Designing a minibinder against a putative antirestriction protein

The target was a putative antirestriction protein from Enterobacterales.

Target sequence: MNTQTPAAFHVDRYVKMRFLPMLFSHDYVRAEHNVFLYASRFLSGYDGCEWEFIVLKKGGGFMQPCAAEWHFVSPDNGADLALSAEAAGLVITALVLNHRSWMYDRHDEPELCEHYCQRFRQLLAYAETHCEAAAIFRALD

Starting binder: HLSPEERKKEKRRKIAREDIVRIRADIQQAEDNIAQVKREGTPTAPEDLAELYDIRATYKDVLKKVAAYLN

Predicted complex (target, then binder):
């Protein structure tokens, strides 16, 4: 049974079950779809993959597409970059969080807007310390 | 013709109907984990159940909020 967990449940086991509402609030189903759509748009050769959930010590998190490396290409800002799975996940998740914060601002949903703004700021604070920070921020520009 | 606001509401209702299927599956996963912990009865079961009950409550609250778009 693919979804059953072993006999002992630890905080690490529950990360997956808490993750999507923690990151995306009550509209997490739509936000997760945005992640997959943005991956299709910006990660060359993306045709679905397993995603890992990464929780940040200082709050928030991101989704990480499982592969060794990704080729990020954006006609919006001219980026054409090789990124690790973690850096690609940071970029894709940040783009989704930012997009949705603006969407909820336009739709007069201030609680959701504030949630997404907070998650976005938490993610960028982590990205600033990342060894690939230059590439990450180039992709987000 | 529906107004722009009526079109937004109807689109949101359609999306909510689709999303509720997934949210109910996530609630069922929490219920299944609760049942497994009760069956196994390990020394950590009380703490695990408390966490799983909280997770289930979180998803039930999500369901309530998303279902409100159907009105």

All structures and binding outcomes described here came from a predictive model, and none was measured.

1. The first trial made the replacement R12E in the starting binder, which served as the initial baseline. Binder R12, in helix 1, only grazed target E109. The variant scored far below the baseline and was dropped. E12 found no lasting partner and the binder shifted, with D19 no longer resting against target R30, nor T58 against target P21. Putting a negative charge near the acidic E109 probably pushed the binder out of position.

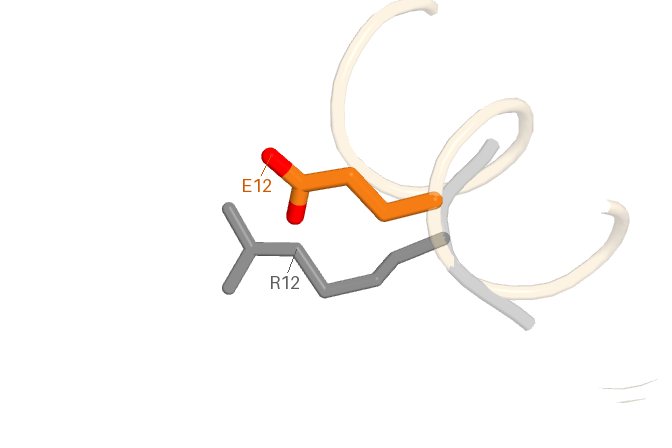
Close-up of R12E with the old binder overlaid on the new pose, using gray for the old side chain, orange for the new and blue for target residues wherever any are drawn. Here and below, any dashes link polar atoms that lie close in one sampled model; the text follows the consensus of the predictions, so the two can differ.

2. E51Q replaced a helix 2 glutamate that lay against target Y14. Predicted affinity rose, and this became the baseline. Q51 kept the Y14 contact and hydrogen-bonded to target R18, while binder D48 gained a hydrogen bond to Y14. Either the new bonds or the removal of a charge beside the aromatic ring could have helped.

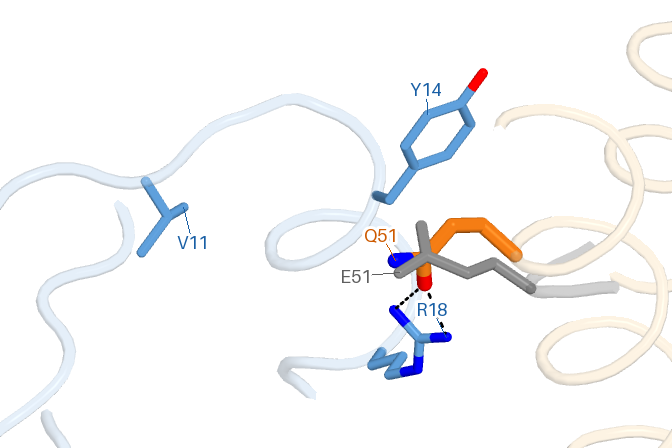
E51Q with target V11, Y14 and R18.

3. Y59A changed a helix 2 tyrosine that hydrogen-bonded to the backbone of target M17 and nestled against target P21 and Y28. The replacement was predicted to diminish binding sharply and was not kept. A59 made no stable contact, and binder L52 lost touch with M17. Alanine offers neither a broad ring nor a hydroxyl, so it likely left this patch unfilled.

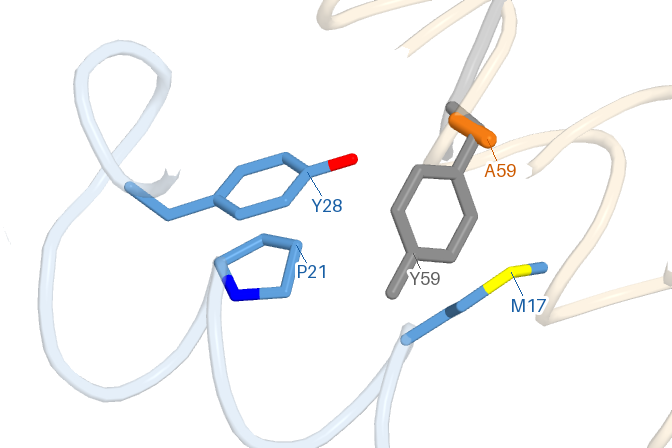
Y59A with target M17, P21 and Y28.

4. Q29V, N33E and P43A were tried together. In helix 1, Q29 skimmed target M17 and N33 skimmed target R13 and M17, while P43, in a loop, had no regular partner. The combination was a better predicted binder, and all three replacements entered the baseline. E33 formed a salt bridge with target R13, binder V29 still only brushed M17, and A43 stayed clear. The charge pair is a plausible explanation, but no replacement was tested alone.

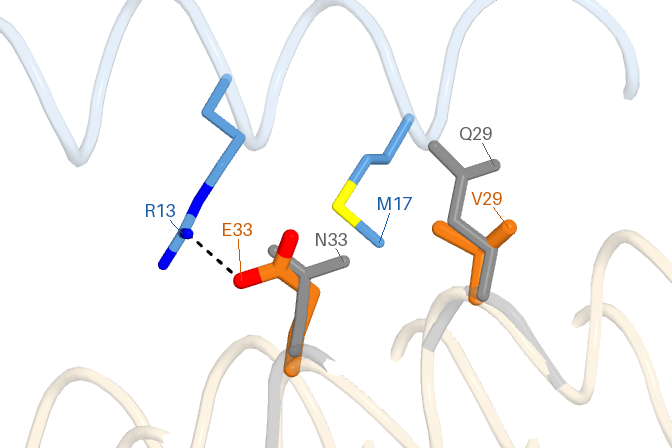
N33E and Q29V with target R13 and M17.

5. Y69K replaced a tyrosine near the end of helix 2 that hydrogen-bonded to target E109. Predicted affinity was essentially unchanged, so the baseline stayed. K69 did not settle on E109 despite its opposite charge, and binder V66 lost contact with target H26. These peripheral contacts apparently contributed little at this stage.

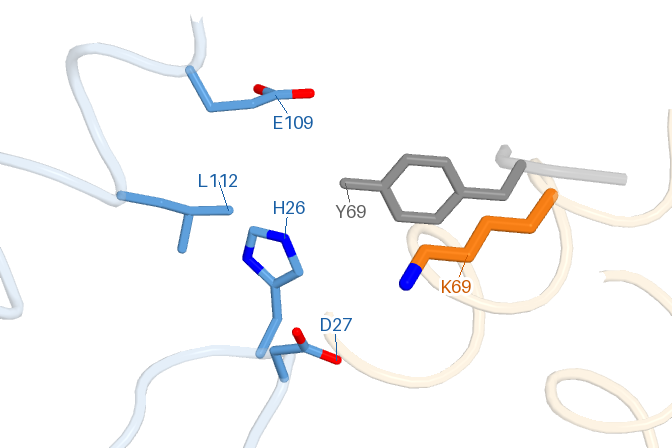
Y69K with target H26, D27, E109 and L112.

6. K8Y changed a lysine early in helix 1 that had no consistent target contact. The variant scored above the baseline and took its place. Y8 lay against target H107 and E109 and hydrogen-bonded to E109. Binder Y69 also leaned on E109 and gained a hydrogen bond to target H26, although binder R12 now sat near the similarly charged target R100. A ring tipped with a hydroxyl seems to have anchored this end better than a flexible lysine.

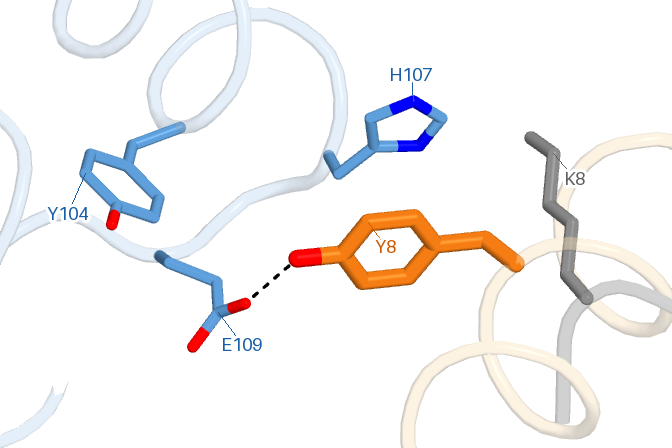
K8Y with target Y104, H107 and E109.

7. This trial combined R22N, D48Y and Y59F. Binder R22 had touched target V29 and formed a salt bridge with target E32, D48 had hydrogen-bonded to target Y14, and Y59 had engaged target M17, P21 and Y28. The result was a far poorer predicted binder and was discarded. It could not be placed reliably on the target, so its contacts are unknown. Each replacement removed a charged or hydrogen-bonding group that had been in use, and the blame cannot be divided.

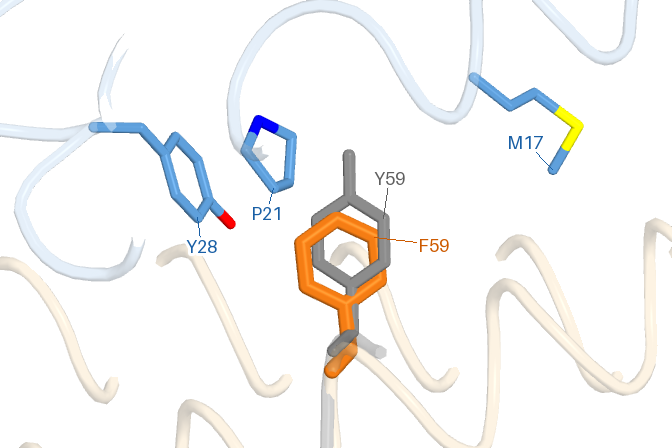
Y59F overlaid on the earlier design's pose, with target M17, P21 and Y28.

8. Y8E replaced the tyrosine that lay against target H107 and hydrogen-bonded to target E109. Predicted affinity fell, and Y8 was retained. E8 held no contact, and binder R12 lost the salt bridges to target D27 and E109 that it made in the baseline, also moving away from target R100. Losing the ring and adding an acid near E109 probably loosened this end of the helix.

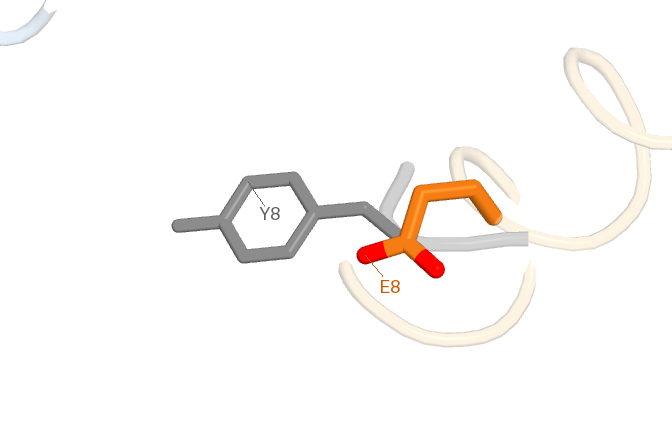
Y8E, with the old binder overlaid on the new pose.

9. I15L, L52Y and Y59G came next. Binder I15 had rested on target R30, L52 on target Y14 and M17, and Y59 on target P21 and Y28, with its hydrogen bond to the M17 backbone. The set scored below the baseline and was dropped. L15 kept R30, Y52 kept only Y14, G59 hardly reached M17, and binder D48 came away from Y14. Removing the ring at 59 likely hurt again. The decline was milder than with Y59A alone, perhaps because the other replacements or new contacts, such as binder I23 with target V29, partly compensated.

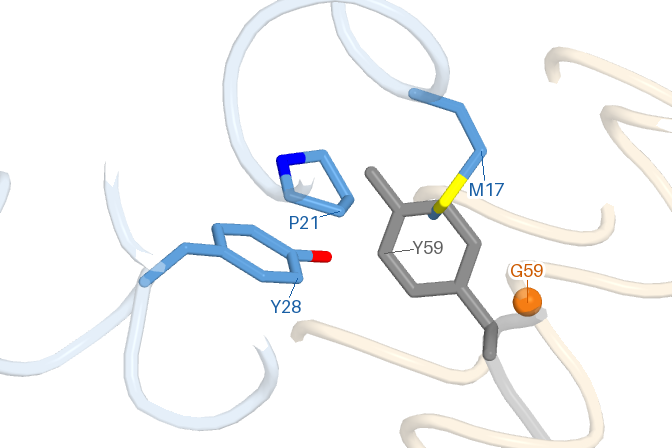
Y59G with target M17, P21 and Y28.

10. I15K, D26L and K65V were made together. Binder I15 had leaned on target R30, D26 had hydrogen-bonded to target Y28, and K65 had lain along target H26. They were predicted to diminish binding greatly, and none was kept. No trustworthy bound arrangement emerged. A lysine facing R30 could be repelled and leucine cannot hydrogen-bond to Y28, but neither idea was tested separately.

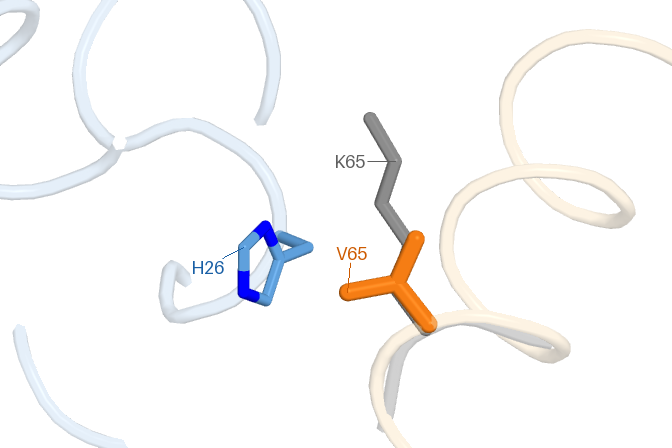
K65V overlaid on the earlier design's pose, with target H26.

11. D48E, Q51E and I55L altered the stretch of helix 2 facing target Y14. All three original residues touched that ring, with Q51 also hydrogen-bonded to target R18 and I55 touching target M17 and R18. Predicted affinity fell steeply, leaving the baseline in place. E48 had no firm contact, E51 retained only a backbone hydrogen bond with R18, and L55 touched only M17. Farther away, binder R12 lost its salt bridge to target D27. The collective retreat from Y14 was a likely cause.

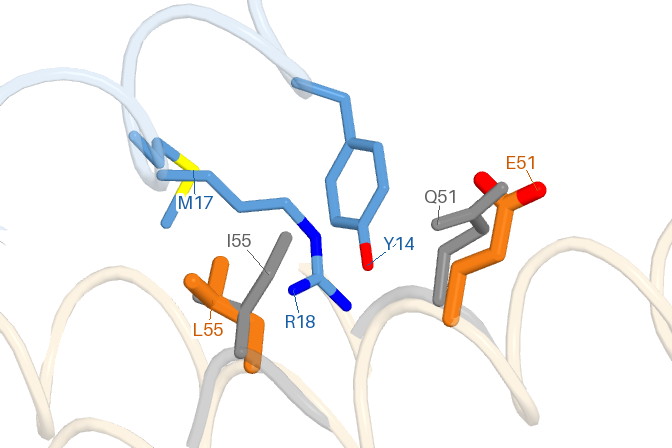
I55L and Q51E with target Y14, M17 and R18.

12. D19N neutralized a helix 1 aspartate that touched target V29 and formed a salt bridge with target R30, but also sat near the acidic target D27. The variant scored about level with the baseline and was not adopted. N19 kept only the V29 contact. Losing an attraction and a repulsion together may have balanced out.

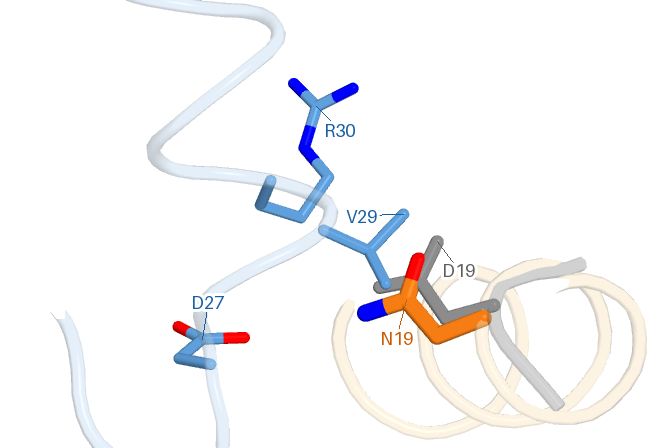
D19N with target D27, V29 and R30.

13. E18Q replaced a helix 1 glutamate in glancing contact with target R30. Predicted binding held steady, and the baseline kept E18. Binder Q18 had no persistent partner, suggesting that the charge at this edge position mattered little.

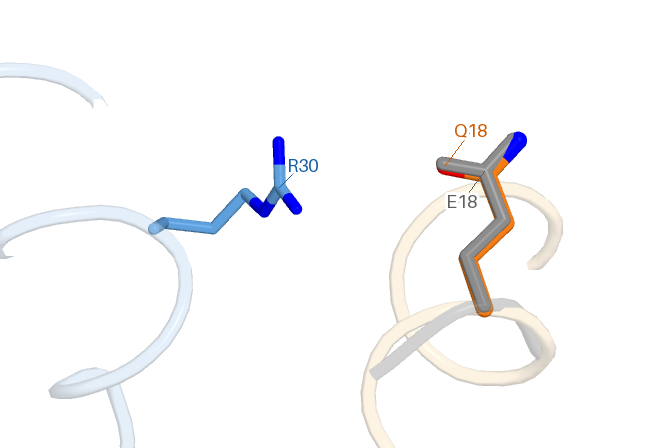
E18Q with target R30.

14. This trial joined Y8R, V29E and Q36K. Binder Y8 had engaged target H107 and E109, binder V29 had brushed target M17, and Q36 had no regular partner. The variant was a poorer predicted binder and was set aside. R8 and K36 made no lasting contacts, E29 still only skimmed M17, and binder Y69 stopped leaning on E109. Although Y8R was not isolated, the result fit the idea that position 8 benefited from a ring more than from either charge.

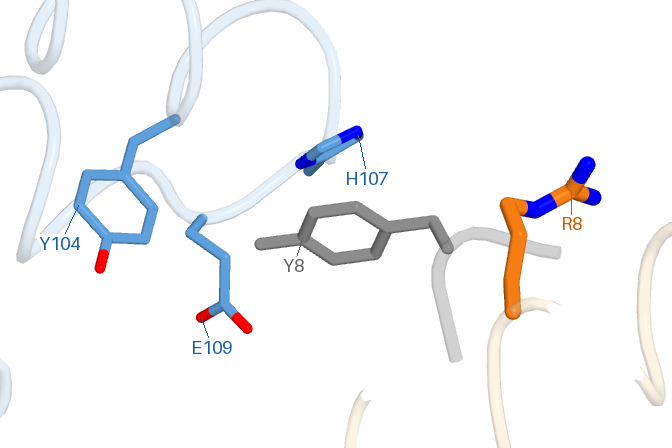
Y8R with target Y104, H107 and E109.

15. E18W returned to the binder glutamate that grazed target R30. It scored far below the baseline and was dropped. The model gave no dependable placement, so contacts could not explain the result. Since glutamine had been tolerated, the bulk or hydrophobicity of tryptophan was a likelier problem than the lost charge.

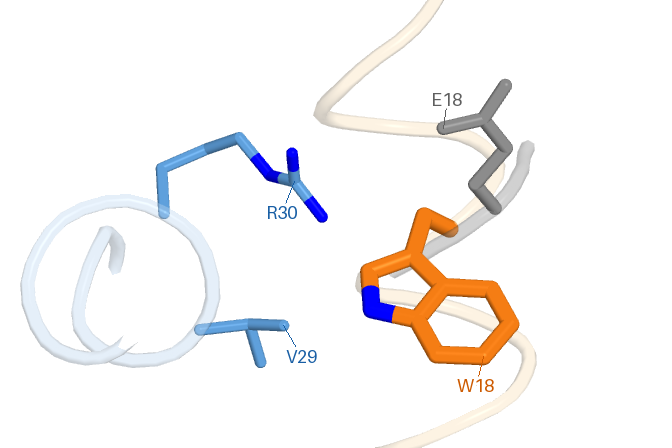
E18W overlaid on the earlier design's pose, with target V29 and R30.

16. A30R replaced a helix 1 alanine that just reached target M17. Predicted affinity stayed about the same, and the baseline stood. Binder R30 lay against M17 and hydrogen-bonded to its backbone, while binder I23 and E33 picked up contacts with target V29 and M17, respectively. Binder Q51, however, lost its backbone hydrogen bond with target R18. That loss, or the cost of immobilizing a long side chain, may have offset the gains.

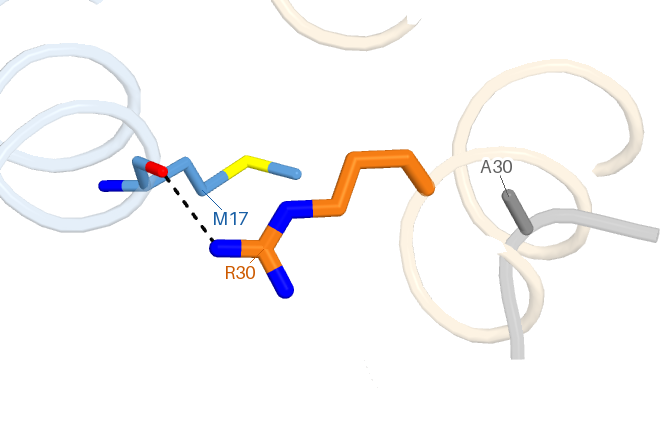
A30R with target M17.

17. I55F changed the helix 2 isoleucine seated among target Y14, M17 and R18. The replacement was predicted to diminish binding, so I55 stayed. F55 touched M17 and R18 but not Y14, and binder Q51 lost its hydrogen bonding to R18. Leucine had also missed Y14, which suggests that the branched shape of isoleucine suited this spot.

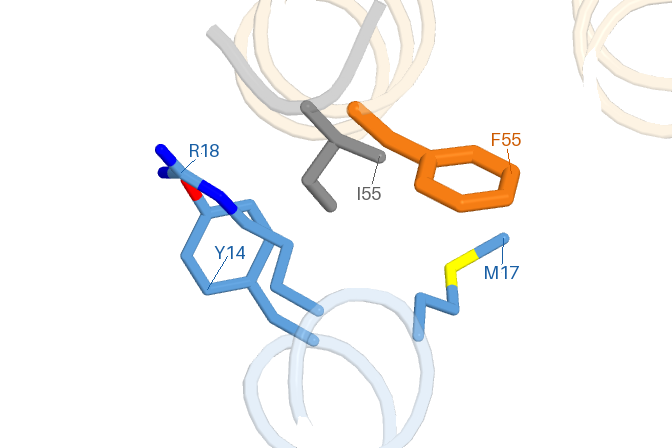
I55F with target Y14, M17 and R18.

18. Q51I replaced the glutamine that lay against target Y14 and hydrogen-bonded to target R18. The variant was a comparable predicted binder and was not carried forward. I51 kept Y14 without bonding to R18, and binder E33 gained contact with target M17. The R18 hydrogen bonding was thus replaceable, and the advantage of glutamine over glutamate may have come largely from having an uncharged side chain against Y14.

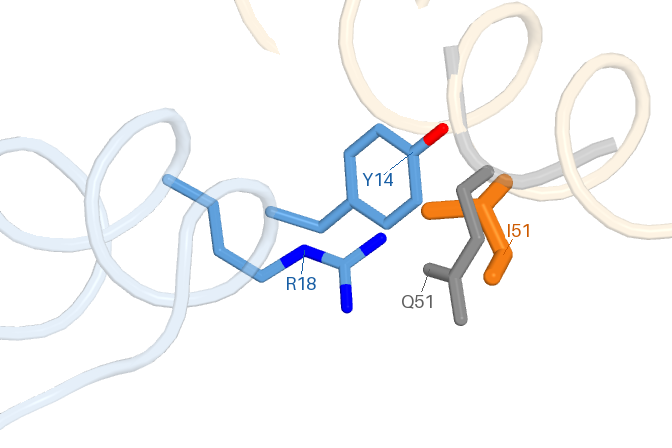
Q51I with target Y14 and R18.

The best design overall was the baseline reached in trial 6, carrying K8Y, Q29V, N33E, P43A and E51Q. It scored far above the starting binder, and its interface was predicted with confidence.

Final binder: HLSPEERYKEKRRKIAREDIVRIRADIQVAEDEIAQVKREGTATAPEDLAQLYDIRATYKDVLKKVAAYLN

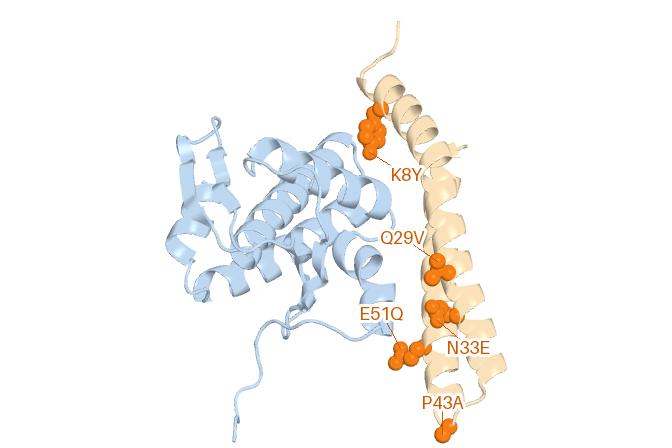
The final complex, with the target pale blue, the binder pale orange and side chains that differ from the start as orange spheres.

For this target, the predictions favored a close fit of binder helix 2 over target Y14, M17, R18, P21 and Y28. That meant tyrosine at 59, isoleucine at 55 and an uncharged residue, glutamine or isoleucine, at 51. On helix 1, they favored tyrosine at 8 against target H107 and E109, and arginine at 12 between target D27 and E109.

The best design also paired binder E33 with target R13, R22 with target E32, D26 with target Y28 and D48 with target Y14, and kept hydrophobic residues at 15 and 52. These are reasonable to preserve, though they were changed only in groups. Binder positions 19, 30 and 69 each tolerated a replacement, and 18 accepted glutamine.

The predictions argued against acids at binder positions 8, 12 and 51, a small residue at 59, phenylalanine at 55 and tryptophan at 18.